Designing a minibinder against urease accessory protein UreF

The target is urease accessory protein UreF from Roseobacter denitrificans, possibly a single domain of it.

Target sequence: MTIHTSRIIMSTDAFLTLTQWLSPGFPVGAYAYSHGLEQVIDCGDMRDAKALQDWVEDILEHGSGTSDGILLAASYKALPEDVSRIDAIARAFASSAERVTETVDQGAAFAKAVDAIWATDLGQLCYPVAVGRAACAQGLPLDLTLEIYTHAFAANLVSAAVRLVPLGQTEGQAVLAALAPLIRQVARRCHDAGIDDLTTACMALDIAAMHHETQYSKVFRT

Starting binder sequence: DRAKRFVLRVVRRLKDKVPELSDLFQEAIELLEENKVSEAIELLENSDDNDDIVVQVVIKILKKYRAKLRRRAQ

Backbone model:
């Protein structure tokens, strides 16, 4: 009985910790991913809630949402001595030097806050690598970590779009709610993926993601 | 062209970030610059470091690149 109760309590504590880490109020810096949002808006492709949902779905399923999740899971599962190798891979697959700077700065800000409060020693890691390492160090479930990370990722994209497209806040929340099944699907896929699956995801995205990430760098860098 | 540039960028960045594999990756880069993709794959597969997770990731991306080249040749 006590063992079963302990797992339930740890799962409850883990949920609160992860929602804190991945909340908009957590001090991860001023950077935000646009993932080509400005280019889509400039081309007239982003005009309504349907277009926003389609755009976020592409990024989650075929873009950084999946690659980040794979990196997070790989970092979580890695032996401590292999974490630097996971981080090197994350940096190598970034589309530009600006993307490397952004994910490293976000990861460093995350690690600074977590180290201060949870007494970890995360170092300077790309953001998804840092989150996976922190979750492992705190004994948090990987499946829950991926689900909340992927949801927070989608929420950030929706939040950015509402600021730049004539969509209401309620319309944005409706889009985010509609994404829940895909968020769970992506999180489950990343949970079971290995670092080798990163090459499949990135090679499939090489043309479209590079176009979007060029726009991303200009809009959300500061 | 763009696929080649992507692959070379990844391997060059890994060469810089993982110094203990630098010589191996430099040899692979030289073969890739000469379009000797199969030779680069063999170099990595036959290396003493072939069980390294970074080397395995490079082998996999080179195999996907080679498959892409073979489809374009048709």

None of these binders has been made or tested, and all structures and binding effects are predictions.

1. Problem: The starting binder is the current lead. Its Arg9 hydrogen-bonds to the backbone of target Ser95, and its Ile53 rests on target Asp82 and Arg85. Does phenylalanine in place of Arg9, with tryptophan in place of Ile53, compromise binding? Solution: Yes, predicted binding is far worse. No reliable pose emerges. The lost hydrogen bond or the bulky rings may be responsible, but the replacements cannot be judged separately.

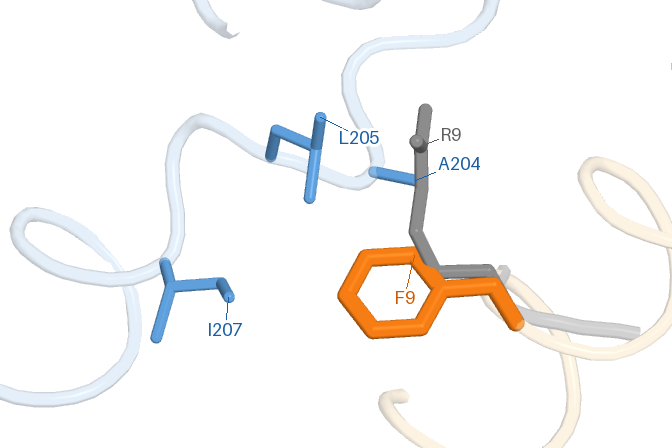
Phenylalanine (orange) in place of Arg9 (gray), near target Ala204, Leu205 and Ile207 (blue), with the old binder laid onto the new pose. In every panel, a dashed line is a polar contact in that particular model; the text counts only contacts that most of the models share.

2. Problem: Binder Lys64 touches target Thr199, Thr200 and Met203. Does aspartate in place of Lys64 improve complementarity? Solution: No, predicted binding is about the same, and lysine stays. Aspartate hydrogen-bonds to both threonines, but binder Lys60 loses its salt bridge to target Asp196, so gains and losses may cancel.

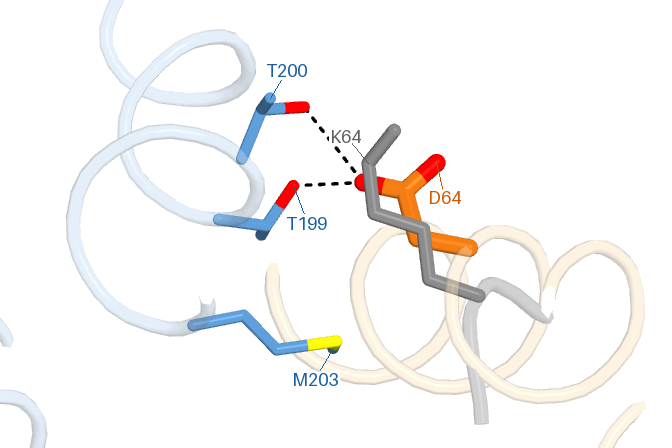
Aspartate in place of Lys64, with target Thr199, Thr200 and Met203.

3. Problem: Glu20, in a binder loop, forms a salt bridge with target Arg85. Assume proline in place of Glu20. Is binding predicted to drop? Solution: Yes, sharply. The candidate cannot be placed on the target with confidence. Proline removes the negative charge and restricts the backbone, and either effect could matter.

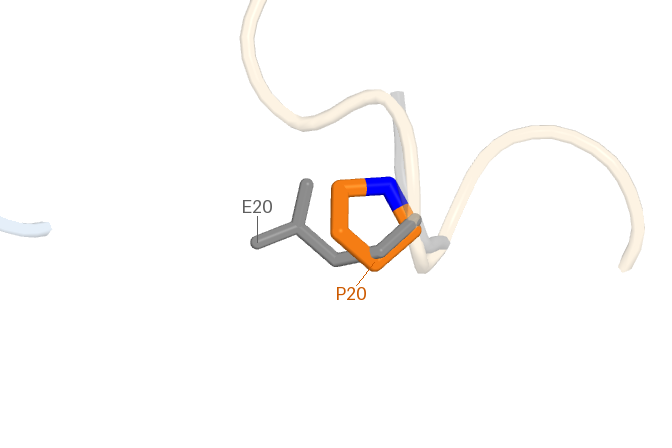
Proline in place of Glu20, with the old binder laid onto the new pose.

4. Problem: In the binder's fourth helix, Val57 sits against target Ile89, Phe93 and Ile195, while Lys60 pairs with target Asp196. Does asparagine in place of Val57, with tyrosine in place of Lys60, compromise binding? Solution: Yes, modelled binding suffers greatly. There is no dependable pose. A polar amide on a hydrophobic patch and a broken charge pair are both plausible causes.

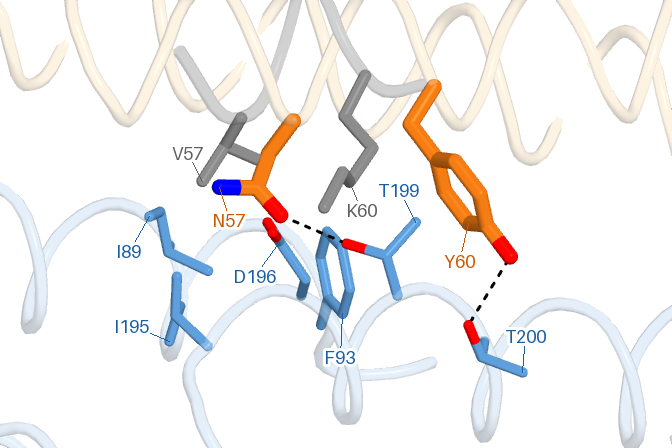
Asparagine and tyrosine in place of Val57 and Lys60, with target Ile89, Phe93, Ile195 and Asp196.

5. Problem: Further along that helix, Ile61 contacts target Phe93 and Thr199, and Lys68 grazes target Asp206. Does leucine in place of Ile61, with isoleucine in place of Lys68, improve complementarity? Solution: Yes, predicted binding improves, and this candidate becomes the current lead. Leu61 keeps both contacts and adds target Met203, while Ile68 meets target Met203 and Ile207. Broader hydrophobic packing probably helps, though neither replacement can take sole credit.

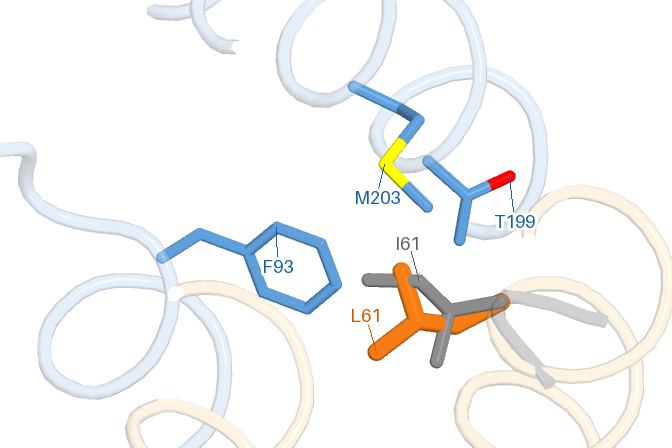
Leucine in place of Ile61, with target Phe93, Thr199 and Met203.

6. Problem: Arg13, in the binder's first helix, hydrogen-bonds to the backbone of target Arg91, Ala92 and Ala94. Assume leucine in place of Arg13. Is binding predicted to drop? Solution: No, it is predicted to stay about level, and arginine remains. Leucine lies against target Arg91 and Ala92, so packing may compensate for the missing hydrogen bonds.

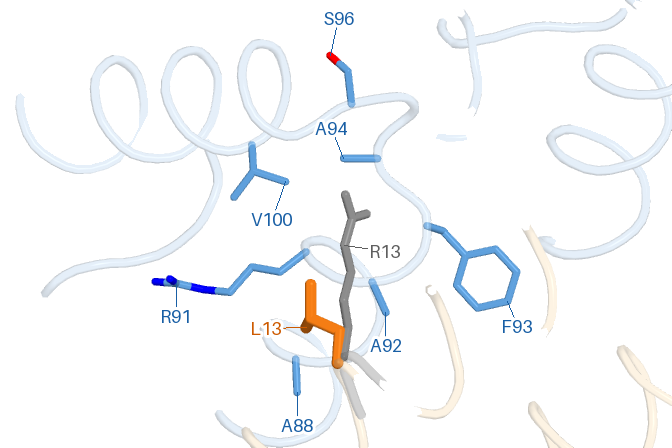
Leucine in place of Arg13, with target Arg91, Ala92 and Ala94.

7. Problem: Arg2, near the binder's amino terminus, leans on target Met210. Does methionine in place of Arg2 compromise binding? Solution: No, it is a slight predicted improvement and is carried forward. Methionine only brushes target Ala208, and some contacts elsewhere disappear, so the contacts do not explain the gain.

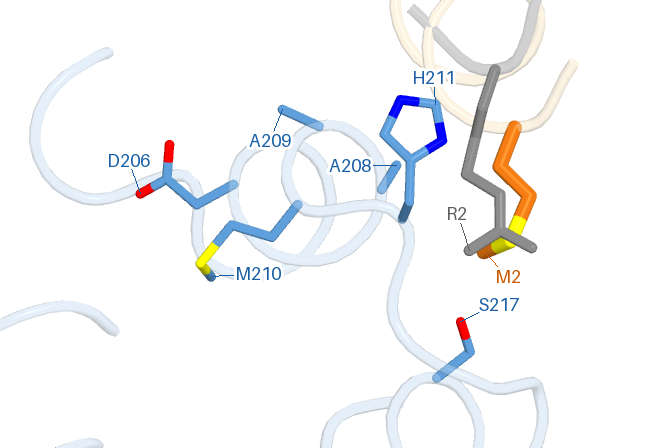
Methionine in place of Arg2, with target Ala208 and Met210.

8. Problem: Asn50, in a binder loop, makes no lasting target contact. Does lysine in place of Asn50 improve complementarity? Solution: No, computed binding is essentially unchanged, and the current lead stands. Lysine finds no partner either, which may explain the tolerance, although binder Arg13 loses its hydrogen bonds to the target backbone.

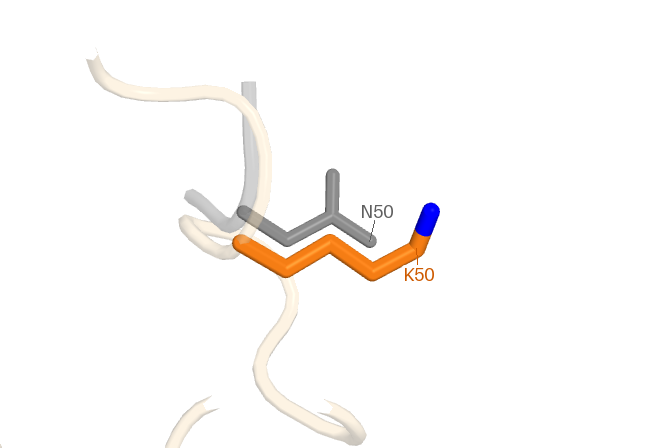
Lysine in place of Asn50, with no target residue close enough to draw.

9. Problem: In the current lead, Ile68 rests on target Leu205 and Ala209, and Arg72 skims target Ala208, Ala209 and His211. Assume methionine in place of Ile68 and histidine in place of Arg72. Is binding predicted to drop? Solution: Yes, it is predicted to drop. Met68 contacts target Met203 and Ile207, while His72 has no steady partner. Flexible methionine may fit less well than a branched side chain, but its effect is not isolated.

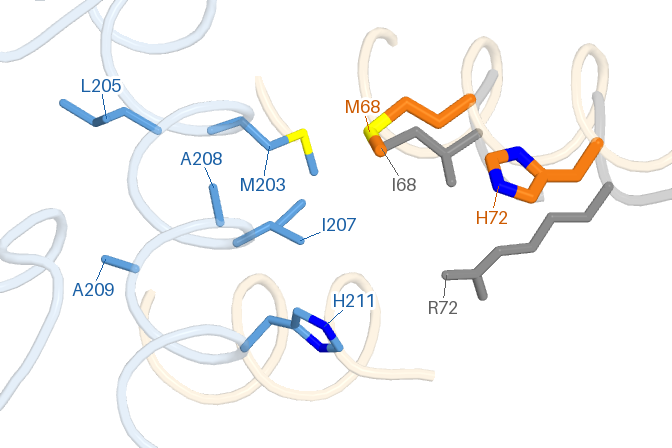
Methionine and histidine in place of Ile68 and Arg72, with target Met203, Leu205, Ile207 and Ala209.

10. Problem: Binder Met2 and Ala3 lightly touch target Ala208, and Ala3 also grazes target Leu205. Does histidine in place of Met2, with serine in place of Ala3, compromise binding? Solution: Yes, predicted binding weakens. His2 lies on target Met210, and Ser3 just reaches target Met203, Asp206 and Met210. These contacts offer no clear cause.

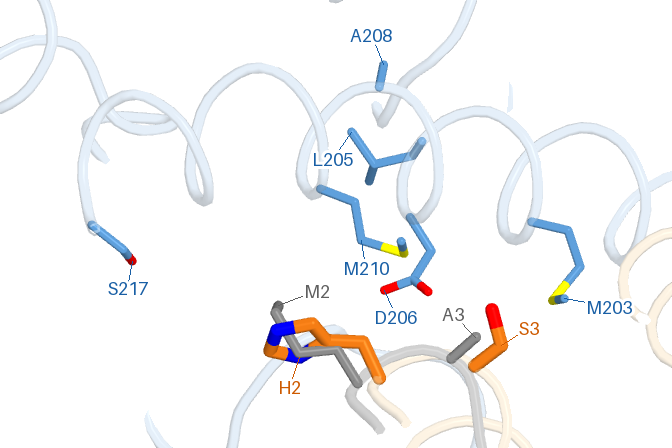
Histidine and serine in place of Met2 and Ala3, with target Leu205, Ala208 and Met210.

11. Problem: Binder Ile68 contacts target Leu205 and Ala209. Does valine in place of Ile68 improve complementarity? Solution: No, modelled binding hardly changes, and isoleucine stays. Valine settles against target Met203, suggesting that a smaller branched hydrophobic residue also suits this nonpolar stretch.

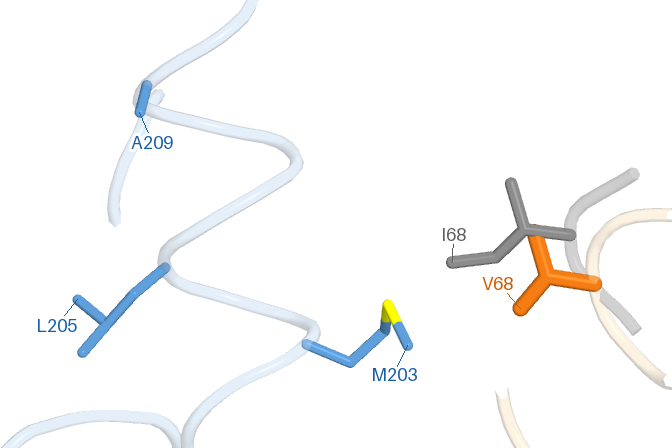
Valine in place of Ile68, with target Met203, Leu205 and Ala209.

12. Problem: Phe6, in the binder's first helix, lies against target Cys202, Ala204 and Leu205. Assume tyrosine in place of Phe6. Is binding predicted to drop? Solution: No, it is expected to hold roughly level, and phenylalanine is kept. Tyrosine touches target Phe93, Met203, Asp206 and Met210, hydrogen-bonding to Asp206 and the Phe93 backbone. Those bonds may only repay the cost of taking its hydroxyl out of water.

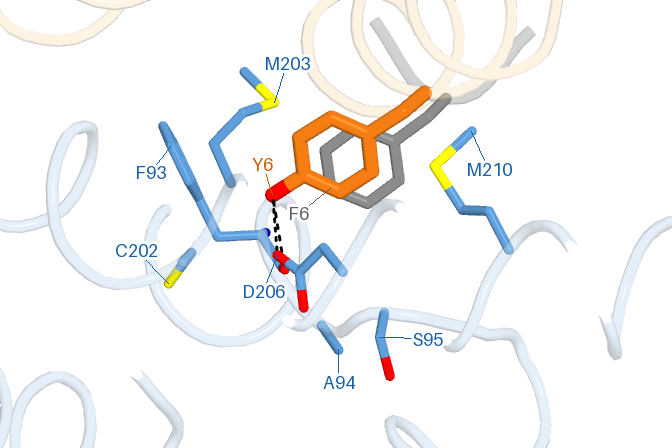
Tyrosine in place of Phe6, with target Phe93, Met203, Asp206 and Met210.

13. Problem: Binder Val7 grazes target Leu205, and binder Arg72 skims target Ala208, Ala209 and His211. Does methionine in place of Val7, with glutamate in place of Arg72, compromise binding? Solution: Yes, computed binding is worse. The new residues make only faint contact, with target Met203 and His211 respectively. Binder Leu61 loses touch with target Phe93, a possible cause that cannot be traced to either replacement alone.

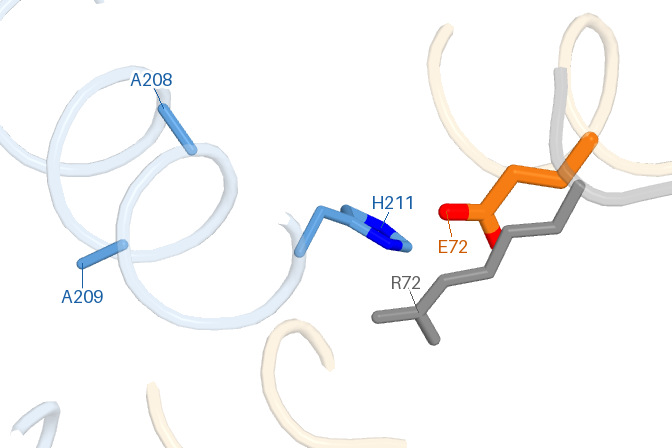
Glutamate in place of Arg72, with target Ala208, Ala209 and His211.

14. Problem: Binder Asn50 has no steady partner, and binder Arg72 only brushes target Ala208, Ala209 and His211. Does arginine in place of Asn50, with glutamine in place of Arg72, improve complementarity? Solution: No, predicted binding is much the same, and neither is kept. Arg50 remains unengaged, while Gln72 hydrogen-bonds to target His212 and the Ala208 backbone. Such bonds at the interface's edge may be worth little.

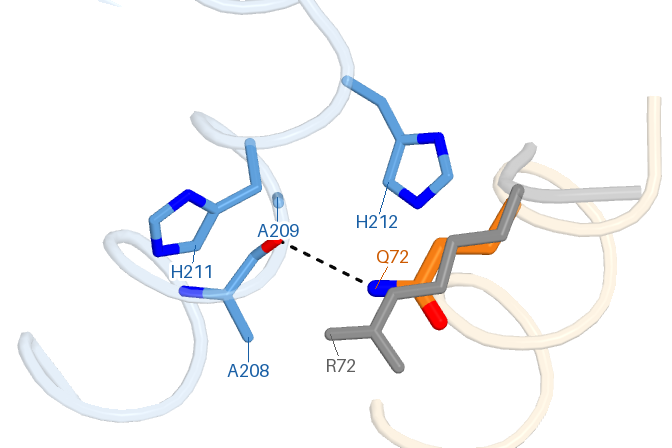
Glutamine in place of Arg72, with target Ala208 and His212.

15. Problem: Binder Leu61 sits on target Phe93 and Thr199. Assume serine in place of Leu61. Is binding predicted to drop? Solution: Yes, a drop is predicted. Serine hydrogen-bonds to Thr199 but no longer reaches Phe93. It is probably too small and polar to cover that aromatic ring.

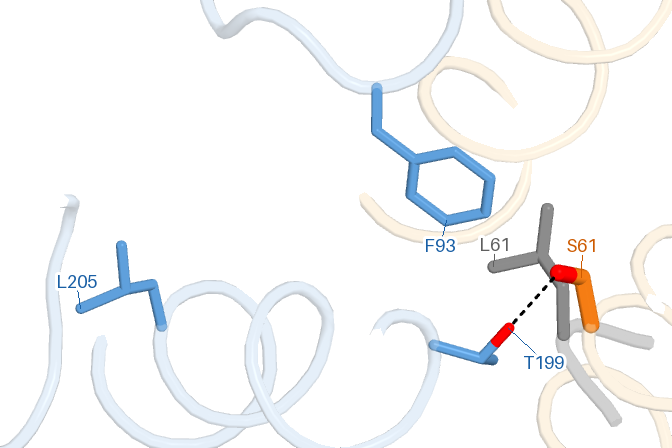
Serine in place of Leu61, with target Phe93, Thr199 and Leu205.

16. Problem: Lys17, in the binder's first helix, touches target Ala88 and lies near the positive charge of target Arg91. Does leucine in place of Lys17 compromise binding? Solution: No, it is a predicted improvement, and this candidate becomes the current lead. Leucine nestles against both residues, and binder Asp52 regains its packing with target Arg85. The likely benefit is exchanging charge repulsion for nonpolar contact.

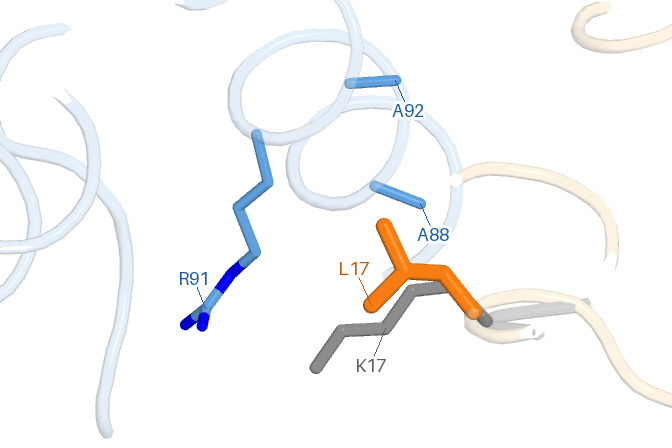
Leucine in place of Lys17, with target Ala88, Arg91 and Ala92.

17. Problem: Binder Met2 now rests on target Ala208. Does asparagine in place of Met2 improve complementarity? Solution: No, predicted binding is about unchanged, and methionine stays. Asparagine contacts target Met210 instead. Since both neutral residues serve, the slight earlier gain here may reflect the removal of arginine more than any special fit of methionine.

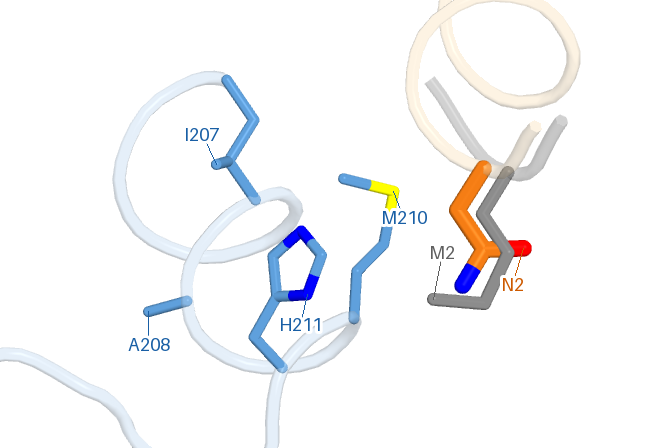
Asparagine in place of Met2, with target Ala208 and Met210.

18. Problem: In the current lead, Leu61 contacts target Phe93. Assume arginine in place of Leu61. Is binding predicted to drop? Solution: Yes, it is predicted to fall. Arginine touches target Phe93, Thr199 and Met203 and hydrogen-bonds to the Thr199 backbone. Burying a charge probably costs more than these contacts return, and the serine result likewise suggests a nonpolar site.

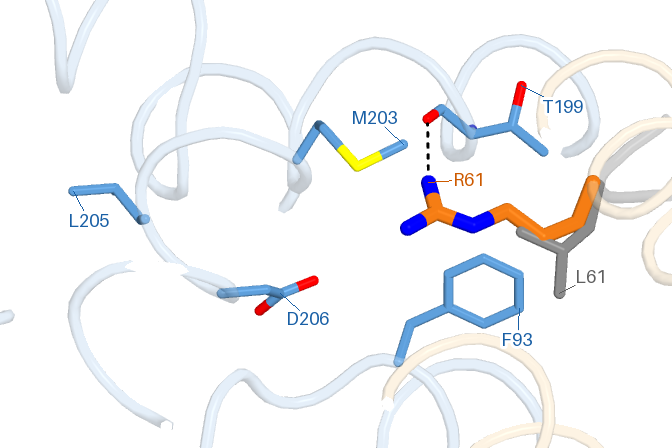
Arginine in place of Leu61, with target Phe93, Thr199 and Met203.

The best design overall is candidate 16, which is predicted to bind far better than the start. It carries methionine in place of Arg2, leucine in place of both Lys17 and Ile61, and isoleucine in place of Lys68.

Final binder sequence: DMAKRFVLRVVRRLKDLVPELSDLFQEAIELLEENKVSEAIELLENSDDNDDIVVQVVIKLLKKYRAILRRRAQ

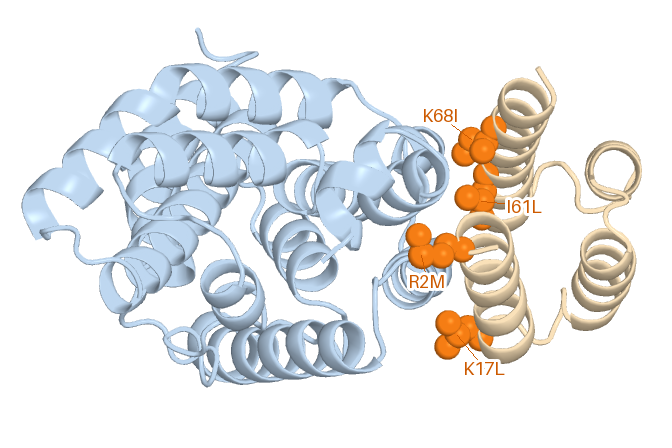
The final complex, with the target pale blue, the binder pale orange and side chains that differ from the start as orange spheres.

The predictions favor a hydrophobic face across the binder's first and fourth helices. Binder Val10, Leu14, Val54, Val57 and Leu61 cover the target helix bearing Ala88, Ile89, Ala92 and Phe93. Leucine suits binder position 17, beside target Arg91, and also position 61. Isoleucine or valine serves at 68, phenylalanine or tyrosine at 6, and neutral methionine or asparagine at 2.

Around that face, the favored model pairs binder Glu20 and Asp52 with target Arg85, and binder Lys60 with target Asp196. Binder Arg9 and Arg13 hydrogen-bond to the target backbone, although position 13 tolerates replacement, as do 50 and 64.

In the binder, the predictions disfavor lysine at 17, proline at 20, and serine or arginine at 61. They also count heavily against large aromatics at 9 and 53 together, and against asparagine at 57 combined with tyrosine at 60. Extra hydrogen bonds bring no predicted gain among these candidates, so nonpolar packing and compatible charges deserve priority.